# Designing a nanobody against an AMP-dependent synthetase/ligase domain

How does a binder hold a surface where small hydrophobic patches lie among charged side chains and exposed backbone? This site on an AMP-dependent synthetase/ligase domain-containing protein, built mostly from helix and loop, sets leucines and alanines beside arginines and glutamine. A partner has to cover the nonpolar groups without leaving the polar ones short of hydrogen bonds.

Target sequence: MAALGSAATQGRLHRGDVYMPITPMFHVHAWGLPYVATLLGIKQVYPGRYLPANLLALIAREKVTFSHCVPTILHMLLEHPAAADTDLAHWKVIIGGAALPRALAQRALARGIDISMPRP

Starting binder, a 122-residue nanobody: QVQLQESGGGLVQPGGSLRLSCSASGSIAGMDILGWYRQALGKQRELVANILSDGKKSYIDSVKGRFTISRDNAKNMVYLQMNSLKPEDTAVYFCNAIELEGDYSVRIYHYWGQGTQVTVSS

Predicted structure:
């Protein structure tokens, strides 16, 4: 379980992080993330709907530091007006599920978002 | 493969200034983003400033108006001019370069320096 959770997070999820998945929950469960996060005492934030305004509000209010996310949602977050006023520079994100376009990567990185891609 | 080396850190009194330099072993002209990060004792590393390939600069709120990032592509140097320093600016400062490879399915390469200590204390 811990080894699978470490692979899914690339060893970047640590005690003191706040985890909010922005990906279908069956992936999160298959990776064992709820169990690994509970074992490590990591705060977990589970959003209801993946709406940009709600996600940005949760990142700010709950001090979210780590997520799995897909390119489409990342794009919608960065396009939303509230993104300009949200501190995203402490947010570590693994982007998967689809190819990450250069322009989207540039925008996210310019905001200080720590983006990585899943290993093959 | 680019290697980065920071210099210019040190001990300074509140209100003082320092200029950090970052020397690259290769061309920085092709880098998509150049930046400075800092890590205070017991905290995670945080972005301080970055400069994009088109020259656009961004800063976190706590340093706006006090810090200036710049680059010299001909010399493969990145700079951080830090004015009006405060005790809360005390940290190890890291130079960072980010290279994106590809267009529709990018690969992201981070290059980091070893860091230089900045201490702001009376």
């Amino acid at each position: 379980m811990a080894a699978l959770g470490s692979a899914a997070t690339q060893g970047r999820l640590h005690r003191g992080d706040v985890y909010m998945p922005i990906t279908p929950m069956f992936h999160v469960h298959a990776w064992g993330l709820p169990y690994v996060a509970t074992l490590l005492g990591i705060k977990q934030v589970y959003p209801g709907r993946y709406l940009p305004a709600n996600l940005l509000a949760l990142i700010a209010r709950e001090k979210v530091t780590f997520s799995h996310c897909v390119p489409t949602i990342l794009h919608m977050l960065l396009e939303h007006p509230a993104a300009a006023d949200t501190d995203l520079a402490h947010w570590k994100v693994i982007i998967g599920g689809a190819a990450l376009p250069r322009a989207l990567a540039q925008r996210a990185l310019a905001r200080g978002i720590d983006i990585s891609m899943p290993r093959p | 493969q680019v290697q980065l080396q920071e210099s210019g850190g040190g001990l300074v009194q509140p209100g003082g200034s320092l200029r950090l330099s970052c020397s690259a072993s290769g061309s920085i002209a092709g880098m998509d983003i150049l930046g400075w990060y800092r890590q205070a004792l017991g905290k995670q590393r945080e972005l301080v400033a970055n400069i994009l390939s088109d020259g656009k600069k961004s800063y976190i709120d706590s340093v706006k108006g006090r810090f200036t990032i710049s680059r010299d592509n001909a010399k493969n140097m990145v700079y951080l001019q830090m004015n009006s320093l405060k005790p809360e600016d005390t940290a190890v400062y890291f130079c960072n370069a980010i290279e994106l490879e590809g267009d529709y399915s990018v690969r992201i390469y981070h290059y980091w320096g070893q860091g230089t200590q900045v201490t702001v204390s009376s």

All structures and binding outcomes here are computer predictions, and none has been measured. Residues are numbered sequentially along each chain, without an antibody numbering scheme. Each step makes replacements in the parent sequence, the best design so far, and is compared with it.

At the start, the binder's CDR3 loop runs along the backbone of target L100 and R102, while CDR1 and CDR2 meet the helix carrying target Q106, L109 and A110. Binder D32 forms a salt bridge with target R102.

## Step 1: Y104->T

Binder Y104, in CDR3, only brushes target A99, L100 and P101. Is Y104->T predicted to be an improvement or a regression?

Result: Neither; it performs on par, and the parent sequence stays. Threonine grazes the same residues, which suggests that the aromatic ring adds little.

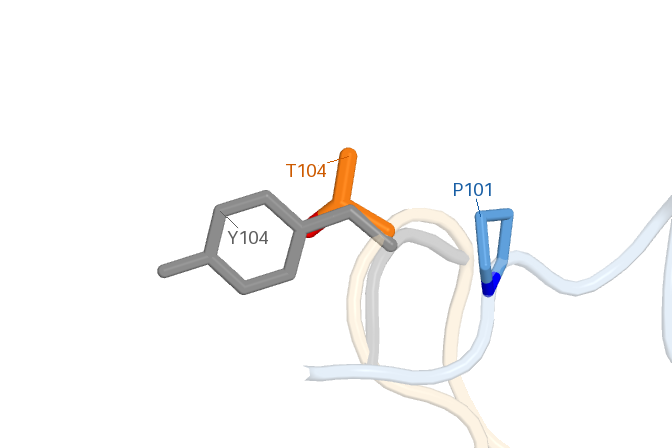
Y104->T near target P101, with the old side chain in gray, the new one in orange and the target in blue. Only one of the repeated predictions is pictured each time, with dashes for its possible hydrogen bonds; the text goes by what most predictions agree on, which may be fewer bonds.

## Step 2: K56->D

Binder K56, in CDR2, has no lasting contact with the target. If we introduce K56->D, should we expect better binding?

Result: No, expect no meaningful change, so K56 stays. Aspartate finds no partner either, and the reversed charge is probably too far away to matter.

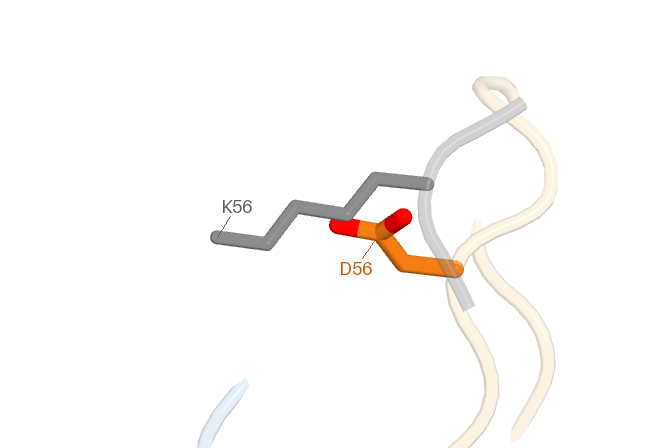
K56->D, with no target residue near enough to draw.

## Step 3: L100->G

Binder L100, in CDR3, rests against target R102, A105, Q106 and L109, and its backbone hydrogen-bonds to that arginine. Does L100->G weaken or strengthen the predicted grip?

Result: It weakens it greatly, and leucine is kept. The variant cannot be placed reliably on the target. Glycine probably gives up the nonpolar cover over the helix, and it may also make the loop too flexible.

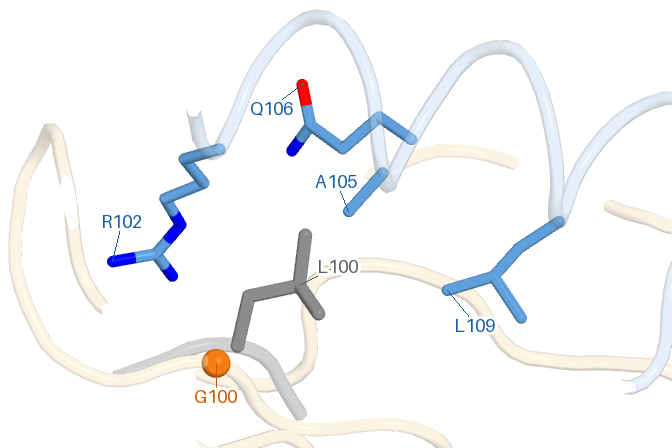
L100->G with target R102, A105, Q106 and L109.

## Step 4: D103->E

Binder D103, in CDR3, shares a backbone-to-backbone hydrogen bond with target R102. Is D103->E a gain or a loss for modelled binding?

Result: Neither, so D103 remains. Glutamate keeps the bond and leans on target R102, while binder I108 picks up target M117. The useful part here appears to be the backbone, which both residues supply.

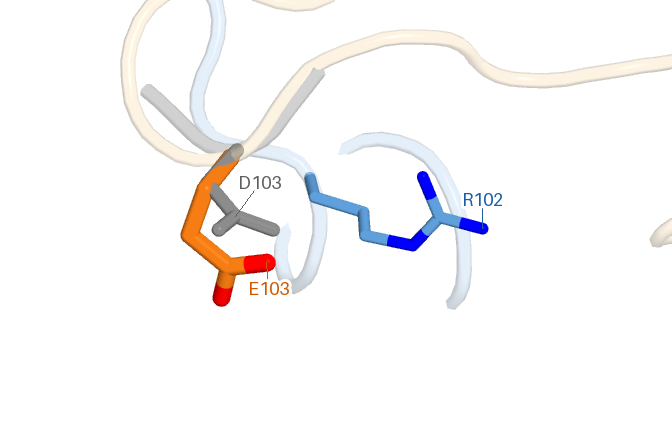
D103->E beside target R102.

## Step 5: V106->M

Binder V106, in CDR3, pairs its backbone with that of target L100 and lies against target L100 and R102. Should we expect V106->M to improve the binder?

Result: No, expect about the same, and valine stays. Methionine touches target L100 and A105 without the backbone bond, and binder I108 reaches target L109. Framework residues Q44 and E46 lose their hydrogen bonds to target D17 and H90, and binder L100 leaves target A105. The gains and losses may offset each other.

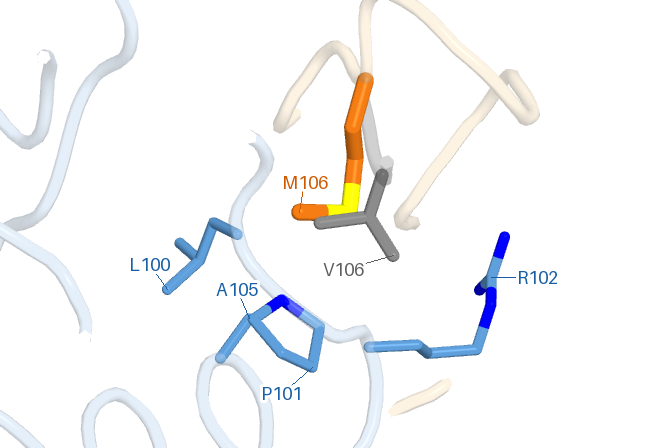
V106->M among target L100, P101, R102 and A105.

## Step 6: S105->N

Binder S105, in CDR3, makes only glancing contact with target A99 and L100. Does S105->N loosen or tighten the computed hold?

Result: It tightens it, and N105 enters the parent sequence. Asparagine settles against target A99 and hydrogen-bonds to the backbone of target L100. Its longer amide side chain likely spans a gap that serine's hydroxyl cannot.

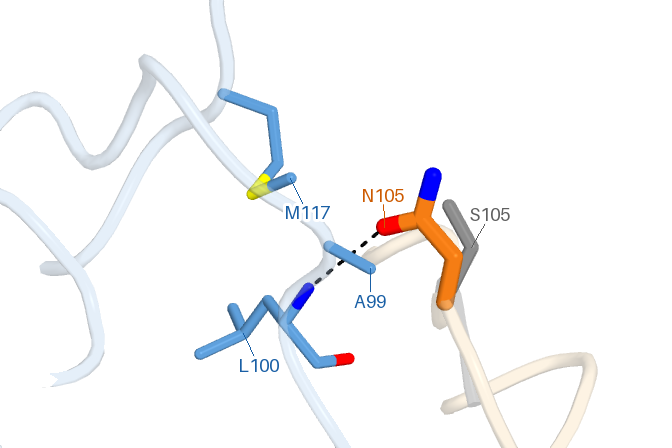
S105->N with target A99, L100 and M117.

## Step 7: L52->M

Binder L52, in CDR2, sits against target A110. In predicted binding, is L52->M an improvement or a regression?

Result: Neither, and the parent sequence is unchanged. Methionine reaches target Q106 as well as A110, but trading one bulky nonpolar side chain for another seems to bring no net benefit.

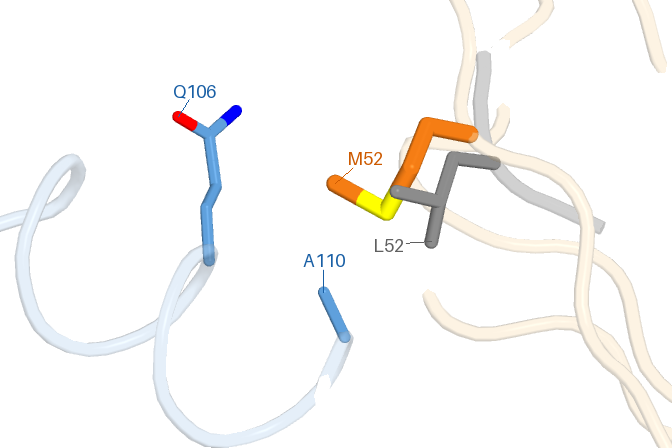
L52->M beside target Q106 and A110.

## Step 8: I108->T

Binder I108, in CDR3, makes nonpolar contact with target I115 and M117. If we introduce I108->T, should we expect an improvement?

Result: No, expect a decline, so isoleucine is retained. Threonine instead touches target S116 and hydrogen-bonds to the backbone of target M117, while binder E46 loses its bond to target H90. The new polar contact apparently cannot repay these losses, particularly the hydrophobic packing.

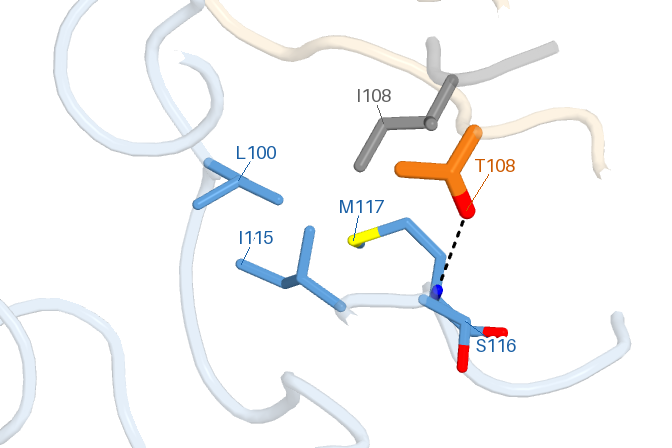
I108->T with target L100, I115, S116 and M117.

## Step 9: L52->S

Binder L52 still lies against target A110. Does L52->S weaken or strengthen the modelled grip?

Result: It strengthens it, and S52 is carried forward with N105. Serine hardly reaches target A110, but binder I33 now meets that alanine, and binder N50 gains a hydrogen bond to the backbone of target L109. Removing bulk plausibly lets these neighbours sit closer to the helix, which methionine would not allow.

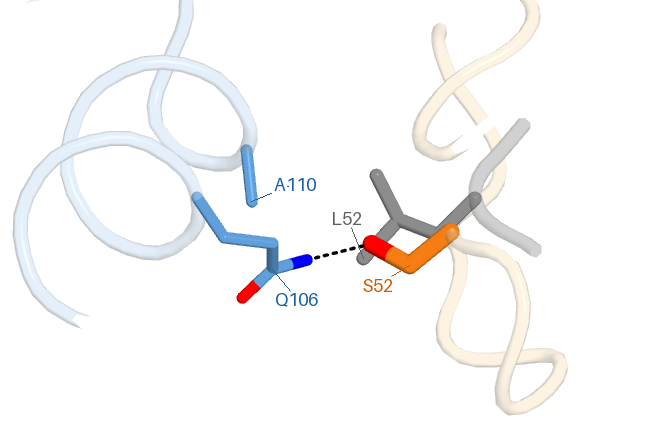
L52->S beside target Q106 and A110.

## Step 10: E101->L

Binder E101, in CDR3, just grazes target R102. Is E101->L better or worse for predicted binding?

Result: Neither; it is level with the parent sequence, which keeps E101. Leucine makes equally faint contact with the arginine. Despite the opposite charges, the glutamate seems to contribute little attraction.

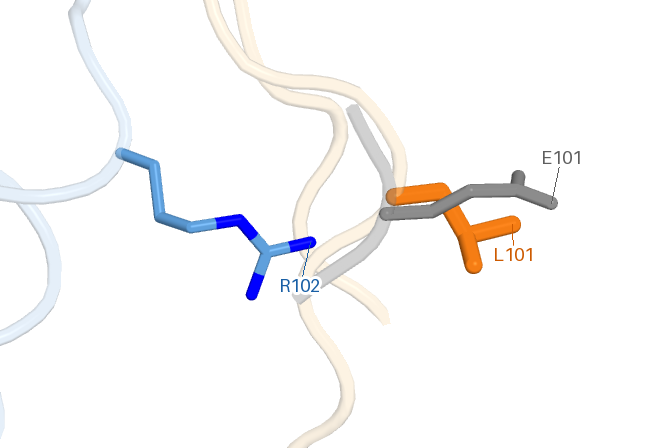
E101->L near target R102.

## Step 11: S52->G

Binder S52 has only marginal contact with target A110. Should we expect S52->G to improve binding?

Result: No, expect no real change, and serine stays. Glycine makes no stable contact with the target yet does about as well. This supports the idea that serine helps by being small, with little owed to its hydroxyl.

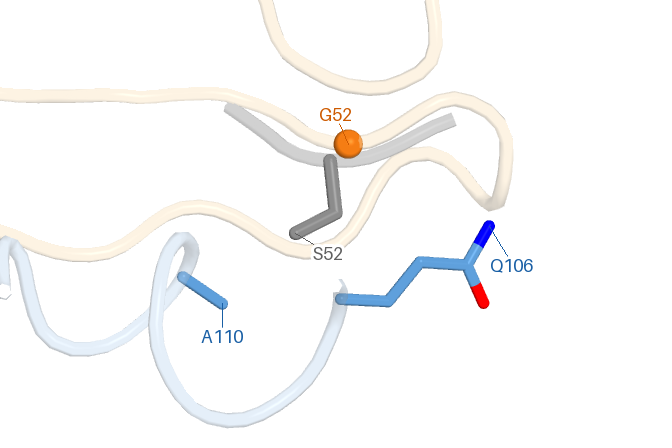
S52->G with target Q106 and A110.

## Step 12: I33->F

Binder I33, in CDR1, covers target L109 and A110. Does I33->F weaken or strengthen the predicted hold?

Result: Neither, it is essentially unchanged, and I33 remains. Phenylalanine keeps these contacts and adds target Q106, while binder L100 loses touch with target A105. There seems to be room for a ring, but no advantage in it.

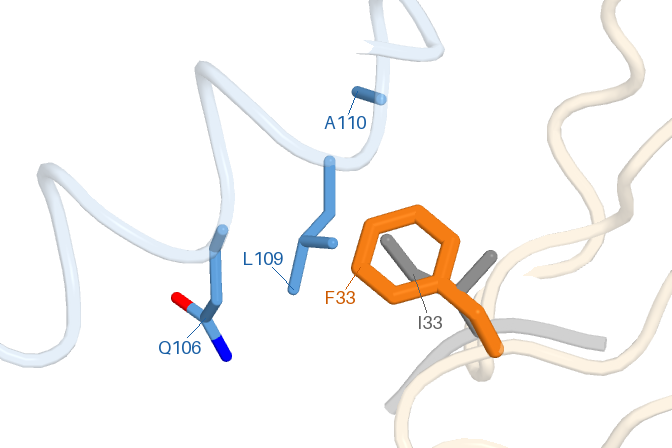
I33->F with target Q106, L109 and A110.

## Step 13: L100->D

In the current parent sequence, binder L100 lies against target R102, A105 and Q106, with its backbone still bonded to the arginine. Is L100->D a predicted improvement or a regression?

Result: A large regression, so leucine stays. No dependable bound arrangement emerges. An acid might look suited to the nearby arginine, but burying a charge is costly. Together with the glycine result, this suggests that the position needs nonpolar bulk.

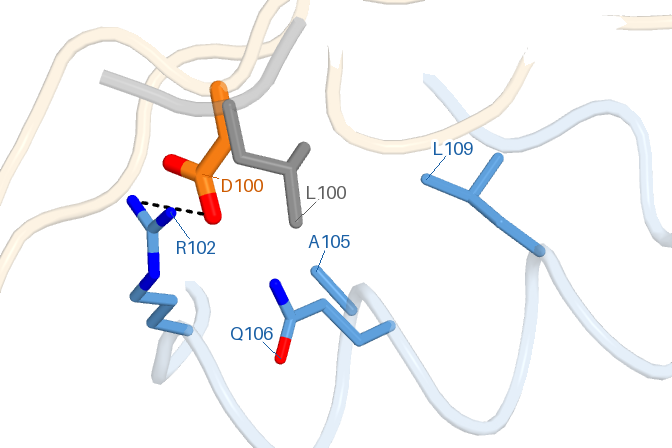
L100->D with target R102, A105, Q106 and L109.

## Step 14: Y104->H

Binder Y104 now rests on target A99. If we introduce Y104->H, should we expect a better binder?

Result: No, expect much the same, and tyrosine is kept. Histidine preserves the contact with target A99. As with threonine earlier, the position appears tolerant of a different side chain.

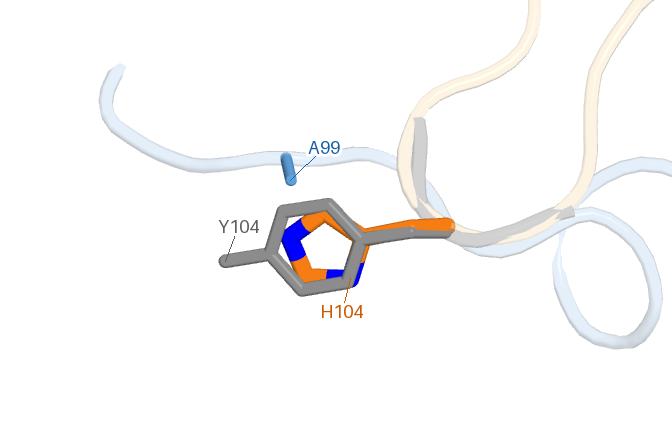
Y104->H beside target A99.

## Step 15: Y104->M/V106->M

Binder Y104 touches target A99, while binder V106 contacts target L100 and R102 and pairs with that leucine's backbone. Does Y104->M/V106->M weaken or strengthen the computed grip?

Result: It weakens it, and neither replacement is kept. Binder M104 has no persistent target contact, and M106 adds target A105 but loses the backbone pairing. Hydrogen bonds also vanish from binder Q44 to target D17 and K92, and from binder N50 to the backbone of target L109. V106->M was neutral in an earlier parent sequence and Y104->M is untested alone, so the decline cannot be assigned to either.

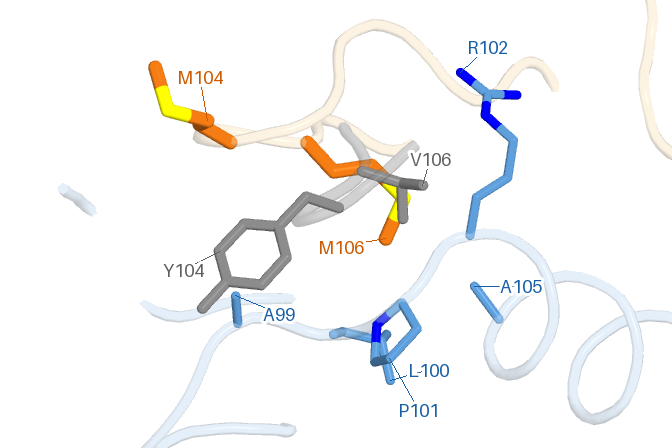
Y104->M/V106->M with target A99, L100, P101, R102 and A105.

## Step 16: S58->N/G102->D

Binder S58, in CDR2, skims target A110, and the backbone of binder G102, in CDR3, hydrogen-bonds to target R102. Is S58->N/G102->D an improvement or a regression in predicted binding?

Result: An improvement, and both replacements join the parent sequence. Binder N58 hydrogen-bonds to the backbone of target A110 and R111. Binder D102 loses glycine's bond and only brushes target R102, while contact with target A105 passes from binder L100 to V106. The asparagine's bonds offer a plausible explanation, but neither replacement is tested alone, so the credit belongs to the pair.

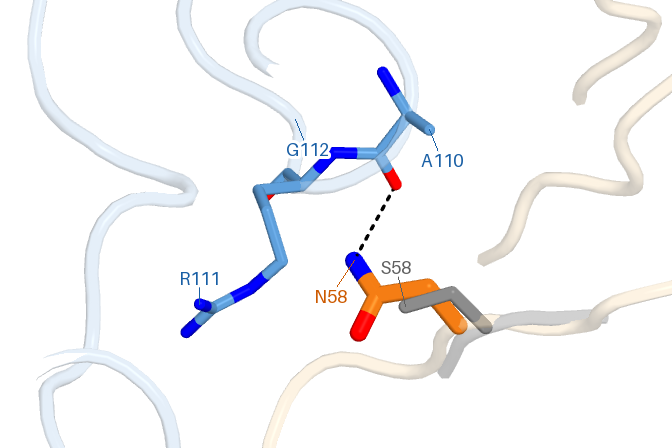
S58->N with target A110, R111 and G112.

## The final design

The best design combines L52->S/S58->N/G102->D/S105->N. Its predicted binding is far better than that of the starting nanobody, and its interface is modelled with confidence.

Final sequence: QVQLQESGGGLVQPGGSLRLSCSASGSIAGMDILGWYRQALGKQRELVANISSDGKKNYIDSVKGRFTISRDNAKNMVYLQMNSLKPEDTAVYFCNAIELEDDYNVRIYHYWGQGTQVTVSS

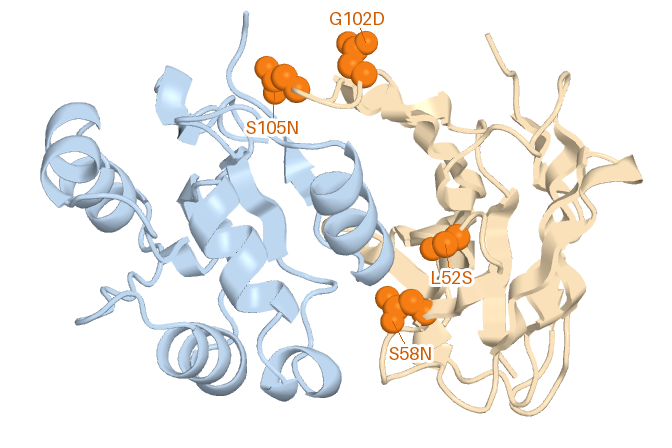
The whole final complex, with the target in pale blue, the binder in pale orange and the side chains that differ from the start as orange spheres.

## What this target wants from a binder

The predictions favor hydrophobic anchors in CDR3: leucine at binder position 100 against target R102 and Q106, and isoleucine at binder position 108 against target L109 and I115. Binder I33 and I98 also cover target L109, and phenylalanine is tolerated in place of I33.

Around these anchors, they favor hydrogen bonds to the target's backbone. Binder D103 and V106 make them through their own main chain, and asparagine at binder position 105 reaches the backbone of target L100. Binder N50 and N58 serve the end of the helix, although N58 is supported only together with D102. Nearby, binder position 52 does best with a small residue, serine or glycine.

The salt bridge from binder D32 to target R102 is present in the final model, as are the bonds from binder Q44 to target D17 and K92 and from binder E46 to target H90. No replacement tests their importance directly.

The predictions argue most strongly against glycine or aspartate at binder position 100, and also against threonine at 108 and paired methionines at 104 and 106. The charge changes at binder positions 56 and 101, which have little or no contact with the target, bring no expected benefit.